The target is arsenate reductase from Alcaligenaceae.

Target sequence: MQISLYTLPNCEASKLTREAFLRAGIQFSERSAADQSPLEAPVVSTIVDRRIVAWRGHRADMIELLHALVSEGPVPAHGLSDLEEARHAVLTRHQALVQVEEHGAWPQSFLDECGDHALYRGSVVLDWLGY

Starting binder: GEEELEKLLEKAKEKLEEFSEDAPEIMEKLKEIAKKDPKIVKKLAAISKIPPEEAEAFFAQRIIPYVLLQ

Folding the sequences together gives this model.
């Protein structure tokens, strides 16, 4: 998994994200966000299961999930059979929305109530669905 | 010109489609950005020159963050 971290100098949020990546042992390539317009930093981006996983700003919650994803690997396309495993798994946004749709619920309602995030803990999705 | 930009976008889309199902959405955003920021043209031209095995890394590291900042 190739993870990119875009940063600016003298940016507290960029510093916090870099320090969290280093502390967790998440390998990444760091690039300057100075070439971007508008200037926002940090930006994290990668590709998981043929889908883009990305966010802006310092997101300790997303960093924790990214760490778990790197350590444990993505959920198989067919899913997990053990409910406890499913609750601890890390889902990409796309995987979460697929689960919502497969249970006959509205993806936009899930995003409105749980937030529009790059990654989700399986328990967030399962709790929202009523499991 | 505009015709040349469209050719660059099509080449980038073809490469992105090989490893991401988000390709149509990303290319739509890149098209809009390209109307406002000429720097994207250089990034798109570079895509045609990278080896296929490096395309995923290039998009994740050089293209996607650019799209997210818009």
């Amino acid at each position: 998994m190739q993870i990119s971290l875009y940063t600016l100098p003298n940016c507290e949020a960029s510093k916090l994200t870099r320090e969290a990546f280093l502390r967790a042992g998440i390998q990444f390539s760091e690039r300057s966000a100075a070439d971007q317009s508008p200037l926002e930093a940090p930006v994290v981006s990668t590709i998981v299961d043929r889908r883009i996983v990305a966010w802006r700003g310092h997101r300790a919650d997303m960093i924790e999930l990214l760490h778990a994803l790197v350590s444990e690997g993505p959920v198989p396309a067919h899913g997990l059979s053990d409910l406890e495993e499913a609750r601890h798994a890390v889902l990409t946004r796309h995987q979460a929305l697929v689960q919502v749709e497969e249970h006959g619920a509205w993806p936009q309602s899930f995003l409105d109530e749980c937030g529009d995030h790059a990654l989700y803990r399986g328990s967030v999705v399962l709790d929202w669905l009523g499991y | 010109g505009e015709e040349e930009l469209e050719k660059l976008l099509e080449k980038a889309k073809e490469k992105l489609e090989e490893f991401s199902e988000d390709a149509p959405e990303i290319m739509e955003k890149l098209k809009e950005i390209a109307k406002k920021d000429p720097k994207i043209v250089k990034k798109l031209a570079a895509i045609s020159k990278i080896p296929p095995e490096e395309a995923e890394a290039f998009f994740a590291q050089r293209i996607i963050p650019y799209v997210l900042l818009q």

All structures and binding changes here are a computational model's predictions, not experimental observations.

What does Y66→Q do to the starting design? Y66, in the binder's fourth helix, rests against the target's Q36.

Result: The mutant underperforms in silico, and the model cannot place it reliably. Glutamine may be a poor stand-in for a broad aromatic ring, but the uncertain structure leaves that a guess.

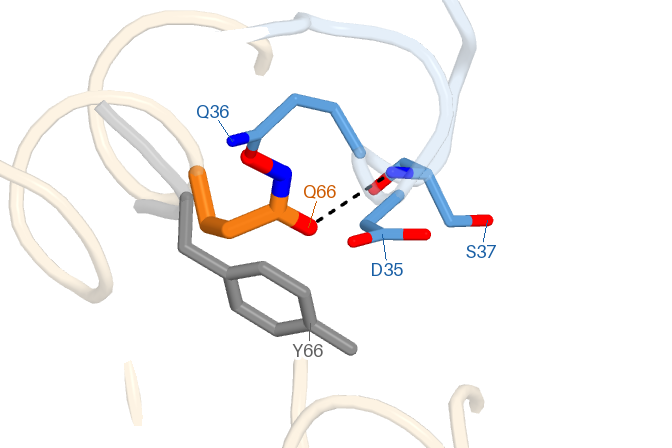
Y66→Q near target D35, Q36 and S37, with the old side chain in gray, the new one in orange and target residues in blue. Each close-up shows one of several predicted models, with close polar atoms joined by dashes; the description keeps to bonds found in a majority of the models.

How does A60→L fare? In the same helix, A60 hydrogen-bonds through its backbone to the target's strand residues S4 and S45.

Result: The substitution is predicted to stabilize the complex greatly, and this mutant becomes the baseline. Leucine keeps the bond to S45 and reaches target Q2, T46 and I47, probably filling space that alanine left empty. Other contacts rearrange too: binder E56 now meets target I47, while binder Q61 gives up its hydrogen bonds to target Y6 and S29.

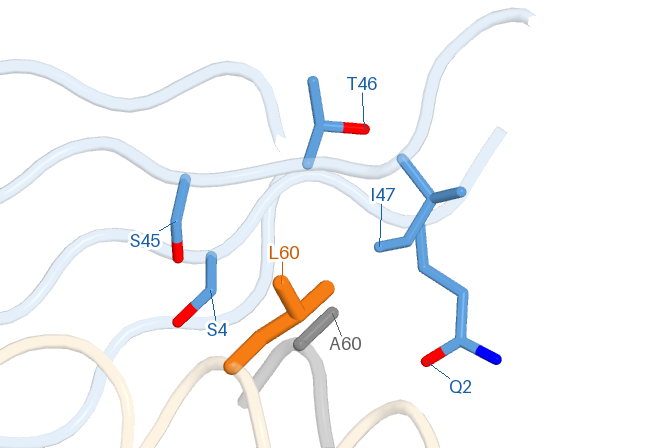
A60→L with target Q2, S4, S45, T46 and I47.

What happens with L69→S? Near the end of the binder's fourth helix, L69 lies against target L39 and E40.

Result: The mutant performs on a par with the baseline in silico and is not kept. Serine only grazes those residues and target R56, so the leucine's contacts seem to contribute little.

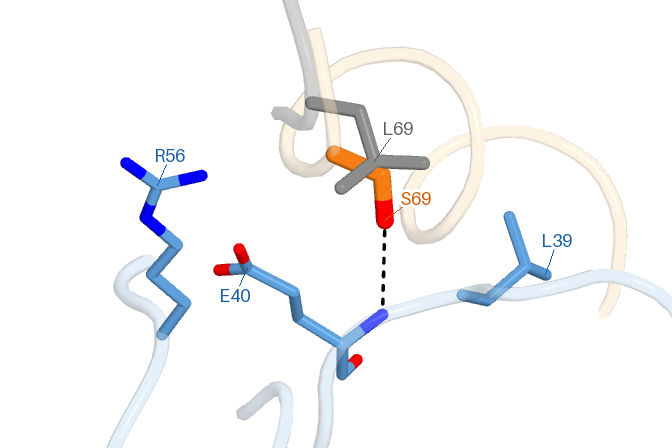
L69→S beside target L39, E40 and R56.

What about E21→A? E21 sits in the loop between the binder's first two helices. It forms salt bridges with target R50 and R51, leans on R51, and shares a backbone-to-backbone hydrogen bond with R50.

Result: Predicted stability is essentially unchanged, and the baseline stays. Alanine loses both salt bridges but retains the backbone bond and the contact with R51. The charge looks dispensable, perhaps because exposed ion pairs gain little over contact with water.

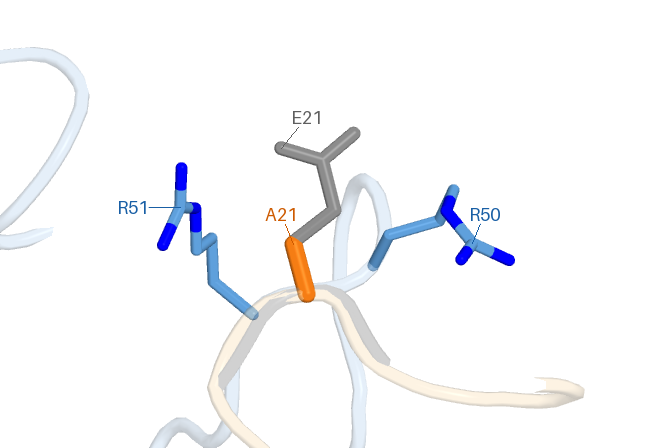
E21→A next to target R50 and R51.

And E21→P? This replaces the same loop glutamate, with its salt bridges and its backbone bond to target R50.

Result: Proline is predicted to destabilize the complex severely. It still touches both target arginines, but the salt bridges and the backbone bond are gone. Since alanine did without the salt bridges, the likely culprit is the backbone: proline has no amide hydrogen to donate, and its ring restricts the loop's shape.

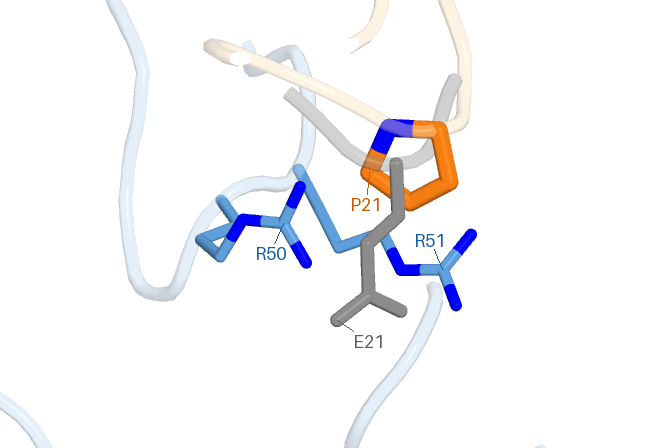
E21→P next to target R50 and R51.

Does A57→S make a difference? A57, in the binder's fourth helix, only brushes target Q2.

Result: The model sees no real change, so alanine remains. Serine makes the same faint contact, and its hydroxyl apparently finds no useful partner.

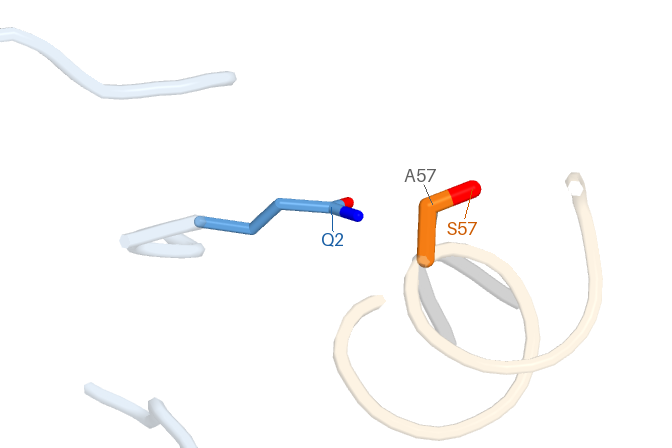
A57→S near target Q2.

What does reversing a charge with R62→E do? R62, also in the fourth helix, lies against target R31, putting two positive charges close together.

Result: In silico it is a draw, and the substitution is not carried forward. Glutamate keeps the contact and turns the like-charge pairing into a salt bridge. That looks attractive on paper, but water may screen these charges enough that neither arrangement matters much.

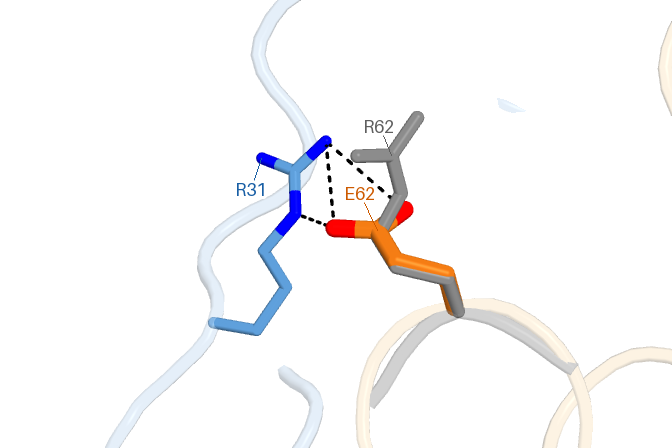
R62→E alongside target R31.

How does the complex respond to P65→M? The binder's P65 sits in the fourth helix, nestled against Y6 and V43 on the target's strands.

Result: The mutant underperforms badly in silico. Methionine leaves both partners and touches target Q36 instead, while binder R62, Y66 and L68 each lose a contact. The compact ring probably fits where a long side chain cannot, and it may also shape the helix in a way that positions its neighbors.

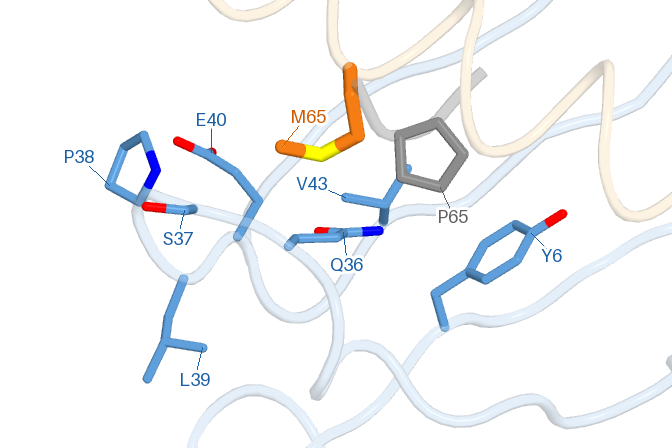
P65→M among target Y6, V43 and the stretch from Q36 to E40.

What follows from E18→K? E18, in the binder's first helix, hydrogen-bonds to target R50 through its backbone.

Result: The predicted effect is neutral, and the baseline holds. Lysine makes the same bond, as one might expect of an interaction that does not use the side chain.

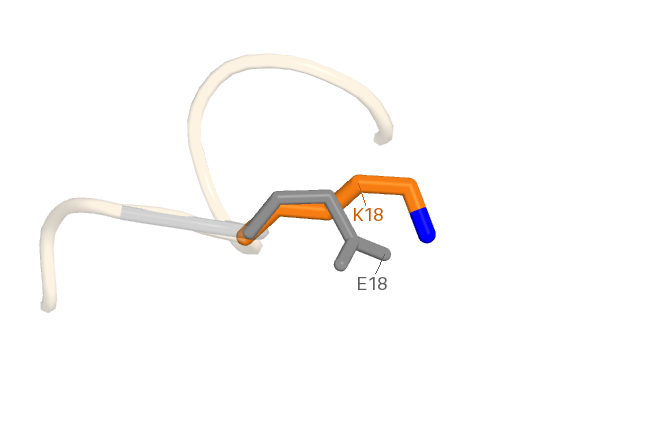
E18→K, with no target residue close enough to be drawn.

Does K39→N matter? The binder's K39, in its third helix, has only a glancing contact with target P38.

Result: The mutant ties with the baseline in silico and is set aside. Asparagine has no persistent contact with the target, and there was probably little here to lose.

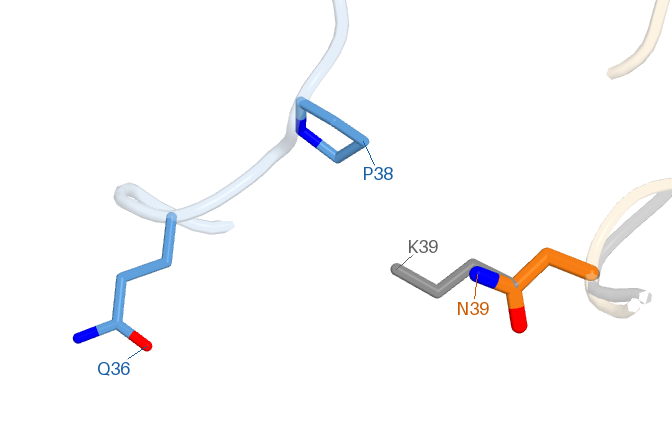
K39→N near target Q36 and P38.

What is the effect of F19→K? F19, at the end of the binder's first helix, presses against target I47.

Result: A large destabilization of the complex is predicted. Lysine scarcely reaches target I47 and R50, the binder shifts position, and its Y66, L68 and L69 lose contacts with target L39 or V43. The nonpolar pairing of phenylalanine and isoleucine seems to help seat the whole binder, and a charged side chain beside the positive R50 is a poor replacement.

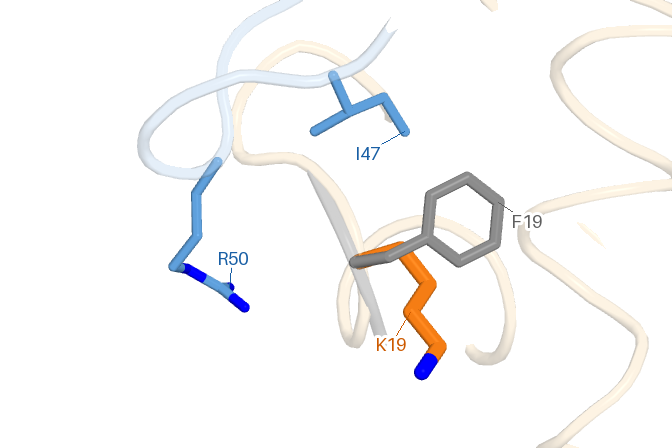
F19→K by target I47 and R50.

How about L60→E? The binder's leucine, introduced earlier, contacts target Q2, S45, T46 and I47, with a backbone hydrogen bond to S45.

Result: This mutant heavily underperforms the baseline in silico, and no dependable bound structure emerges. A plausible reading of alanine, leucine and glutamate together is that the site rewards nonpolar bulk, whereas a carboxylate would have to shed water without a compensating positive partner.

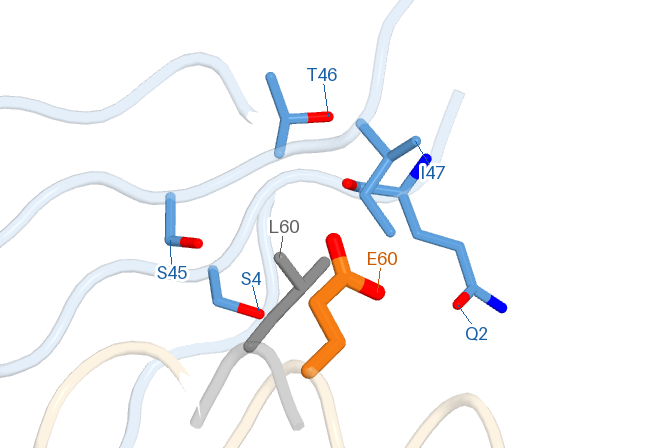
L60→E with target Q2, S4, S45, T46 and I47.

What does L68→R do? In the binder's fourth helix, L68 covers target V43, A54 and W55, and its backbone hydrogen-bonds to target R56.

Result: Arginine is predicted to destabilize the complex sharply. It gains a salt bridge with target E40 but abandons the hydrophobic patch and brings its charge close to R56. Binder L69 also loses its contacts with target L39 and E40. The new ion pair apparently cannot pay for the lost nonpolar packing.

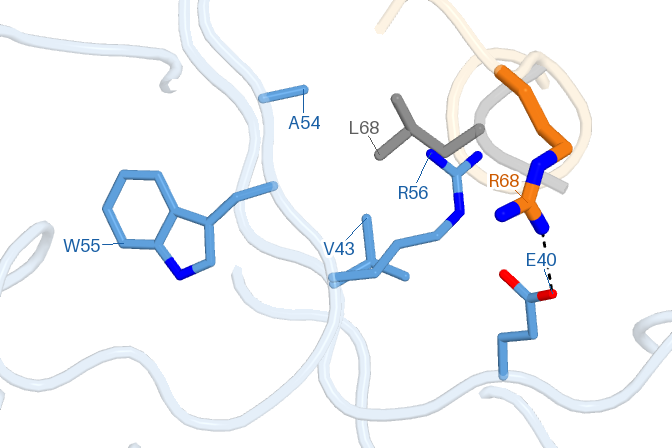
L68→R amid target E40, V43, A54, W55 and R56.

What happens with S20→Y? S20, in the loop after the binder's first helix, hydrogen-bonds to the backbone of target R50.

Result: In silico, the mutant underperforms by a wide margin, with its placement on the target left uncertain. Tyrosine may be too large for a spot where a short side chain bonds directly to the target's backbone, though no trustworthy structure supports this.

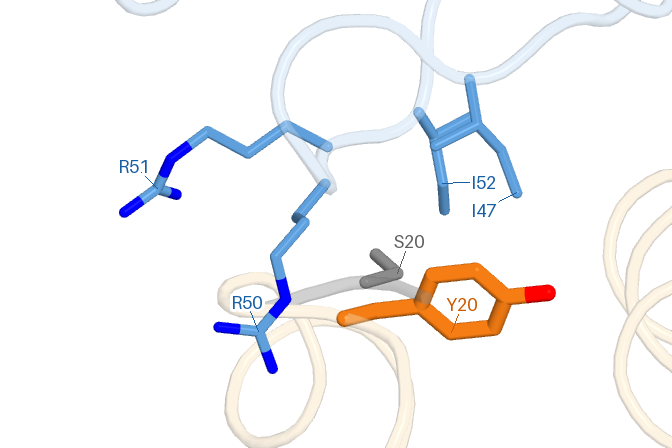
S20→Y near target I47, R50, R51 and I52.

How does L68→I compare? The baseline still has leucine here, lying on target V43, A54 and W55 and bonded through its backbone to R56.

Result: The mutant outperforms in silico and becomes the new baseline. Isoleucine keeps all three nonpolar partners and rests against R56 in place of the hydrogen bond. Binder Y66 and L69 leave target L39, and Y66 settles against target S37 and P38, hydrogen-bonding to the S37 backbone. Unlike arginine, isoleucine preserves the hydrophobic contact, and its different branching may seat this end of the helix better.

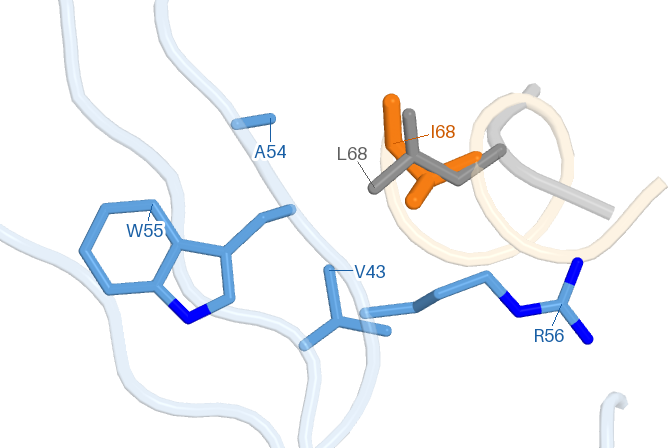
L68→I against target V43, A54, W55 and R56.

What does R62→N bring? The binder's R62 still lies against the like-charged target R31.

Result: Predicted stability stays about level, so arginine is retained. Asparagine touches R31 and hydrogen-bonds to it, while binder Q70 loses a backbone bond to target R56. Positive, negative and neutral residues have all fared similarly here, suggesting that charge counts for little.

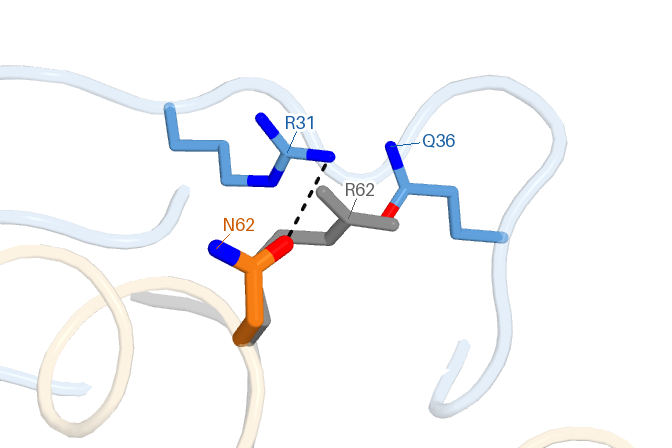
R62→N near target R31 and Q36.

What does E21→P do with I68 in place? The binder's E21 still has its salt bridges to target R50 and R51 and its backbone bond to R50.

Result: The substitution is again predicted to destabilize the complex, though less drastically than before. Proline touches both arginines but loses those bonds, and binder Y66 trades target S37 and P38 for L39. The missing backbone hydrogen bond remains the likeliest cause.

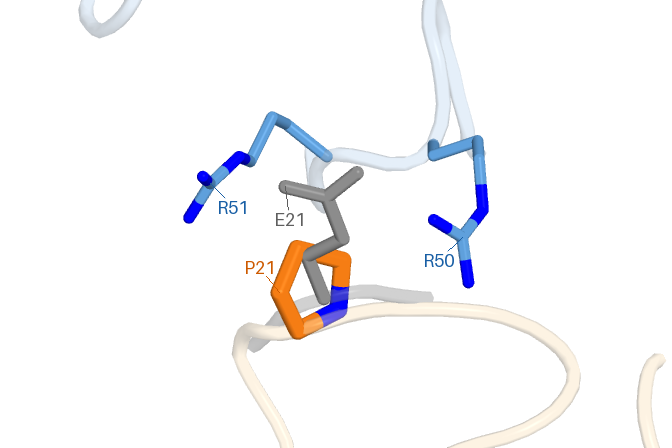
E21→P with target R50 and R51, in the binder carrying I68.

The best design overall is A60→L/L68→I. It far outperforms the starting binder in silico, and its interface is predicted with confidence.

Final binder: GEEELEKLLEKAKEKLEEFSEDAPEIMEKLKEIAKKDPKIVKKLAAISKIPPEEAEAFFLQRIIPYVILQ

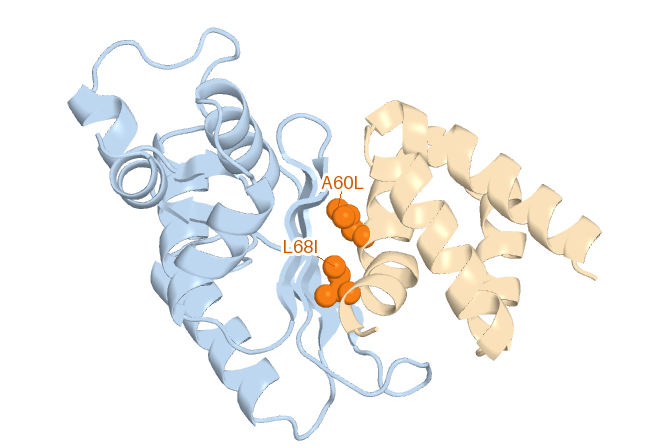
The final complex, with the target in pale blue, the binder in pale orange and the substituted side chains as orange spheres.

The predictions favor a binder that lays well-fitted nonpolar side chains across this target's strands. That means leucine at binder position 60 against target S45, T46 and I47, phenylalanine at 19 against I47, a compact proline at 65 against Y6, and isoleucine at 68 over V43, A54 and W55. Tyrosine is preferred to glutamine at 66, beside the target's Q36 to P38 loop.

They also favor a binder loop that hydrogen-bonds to the backbone of target R50, with a small serine at 20 and a residue at 21 that keeps its amide hydrogen. Binder positions 18, 39, 57, 62 and 69 tolerate the substitutions tried, and adding or removing salt bridges at 62 or 21 makes little predicted difference by itself. The changes to avoid are charged residues at 19, 60 or 68, bulky or long ones at 20 or 65, and proline at 21.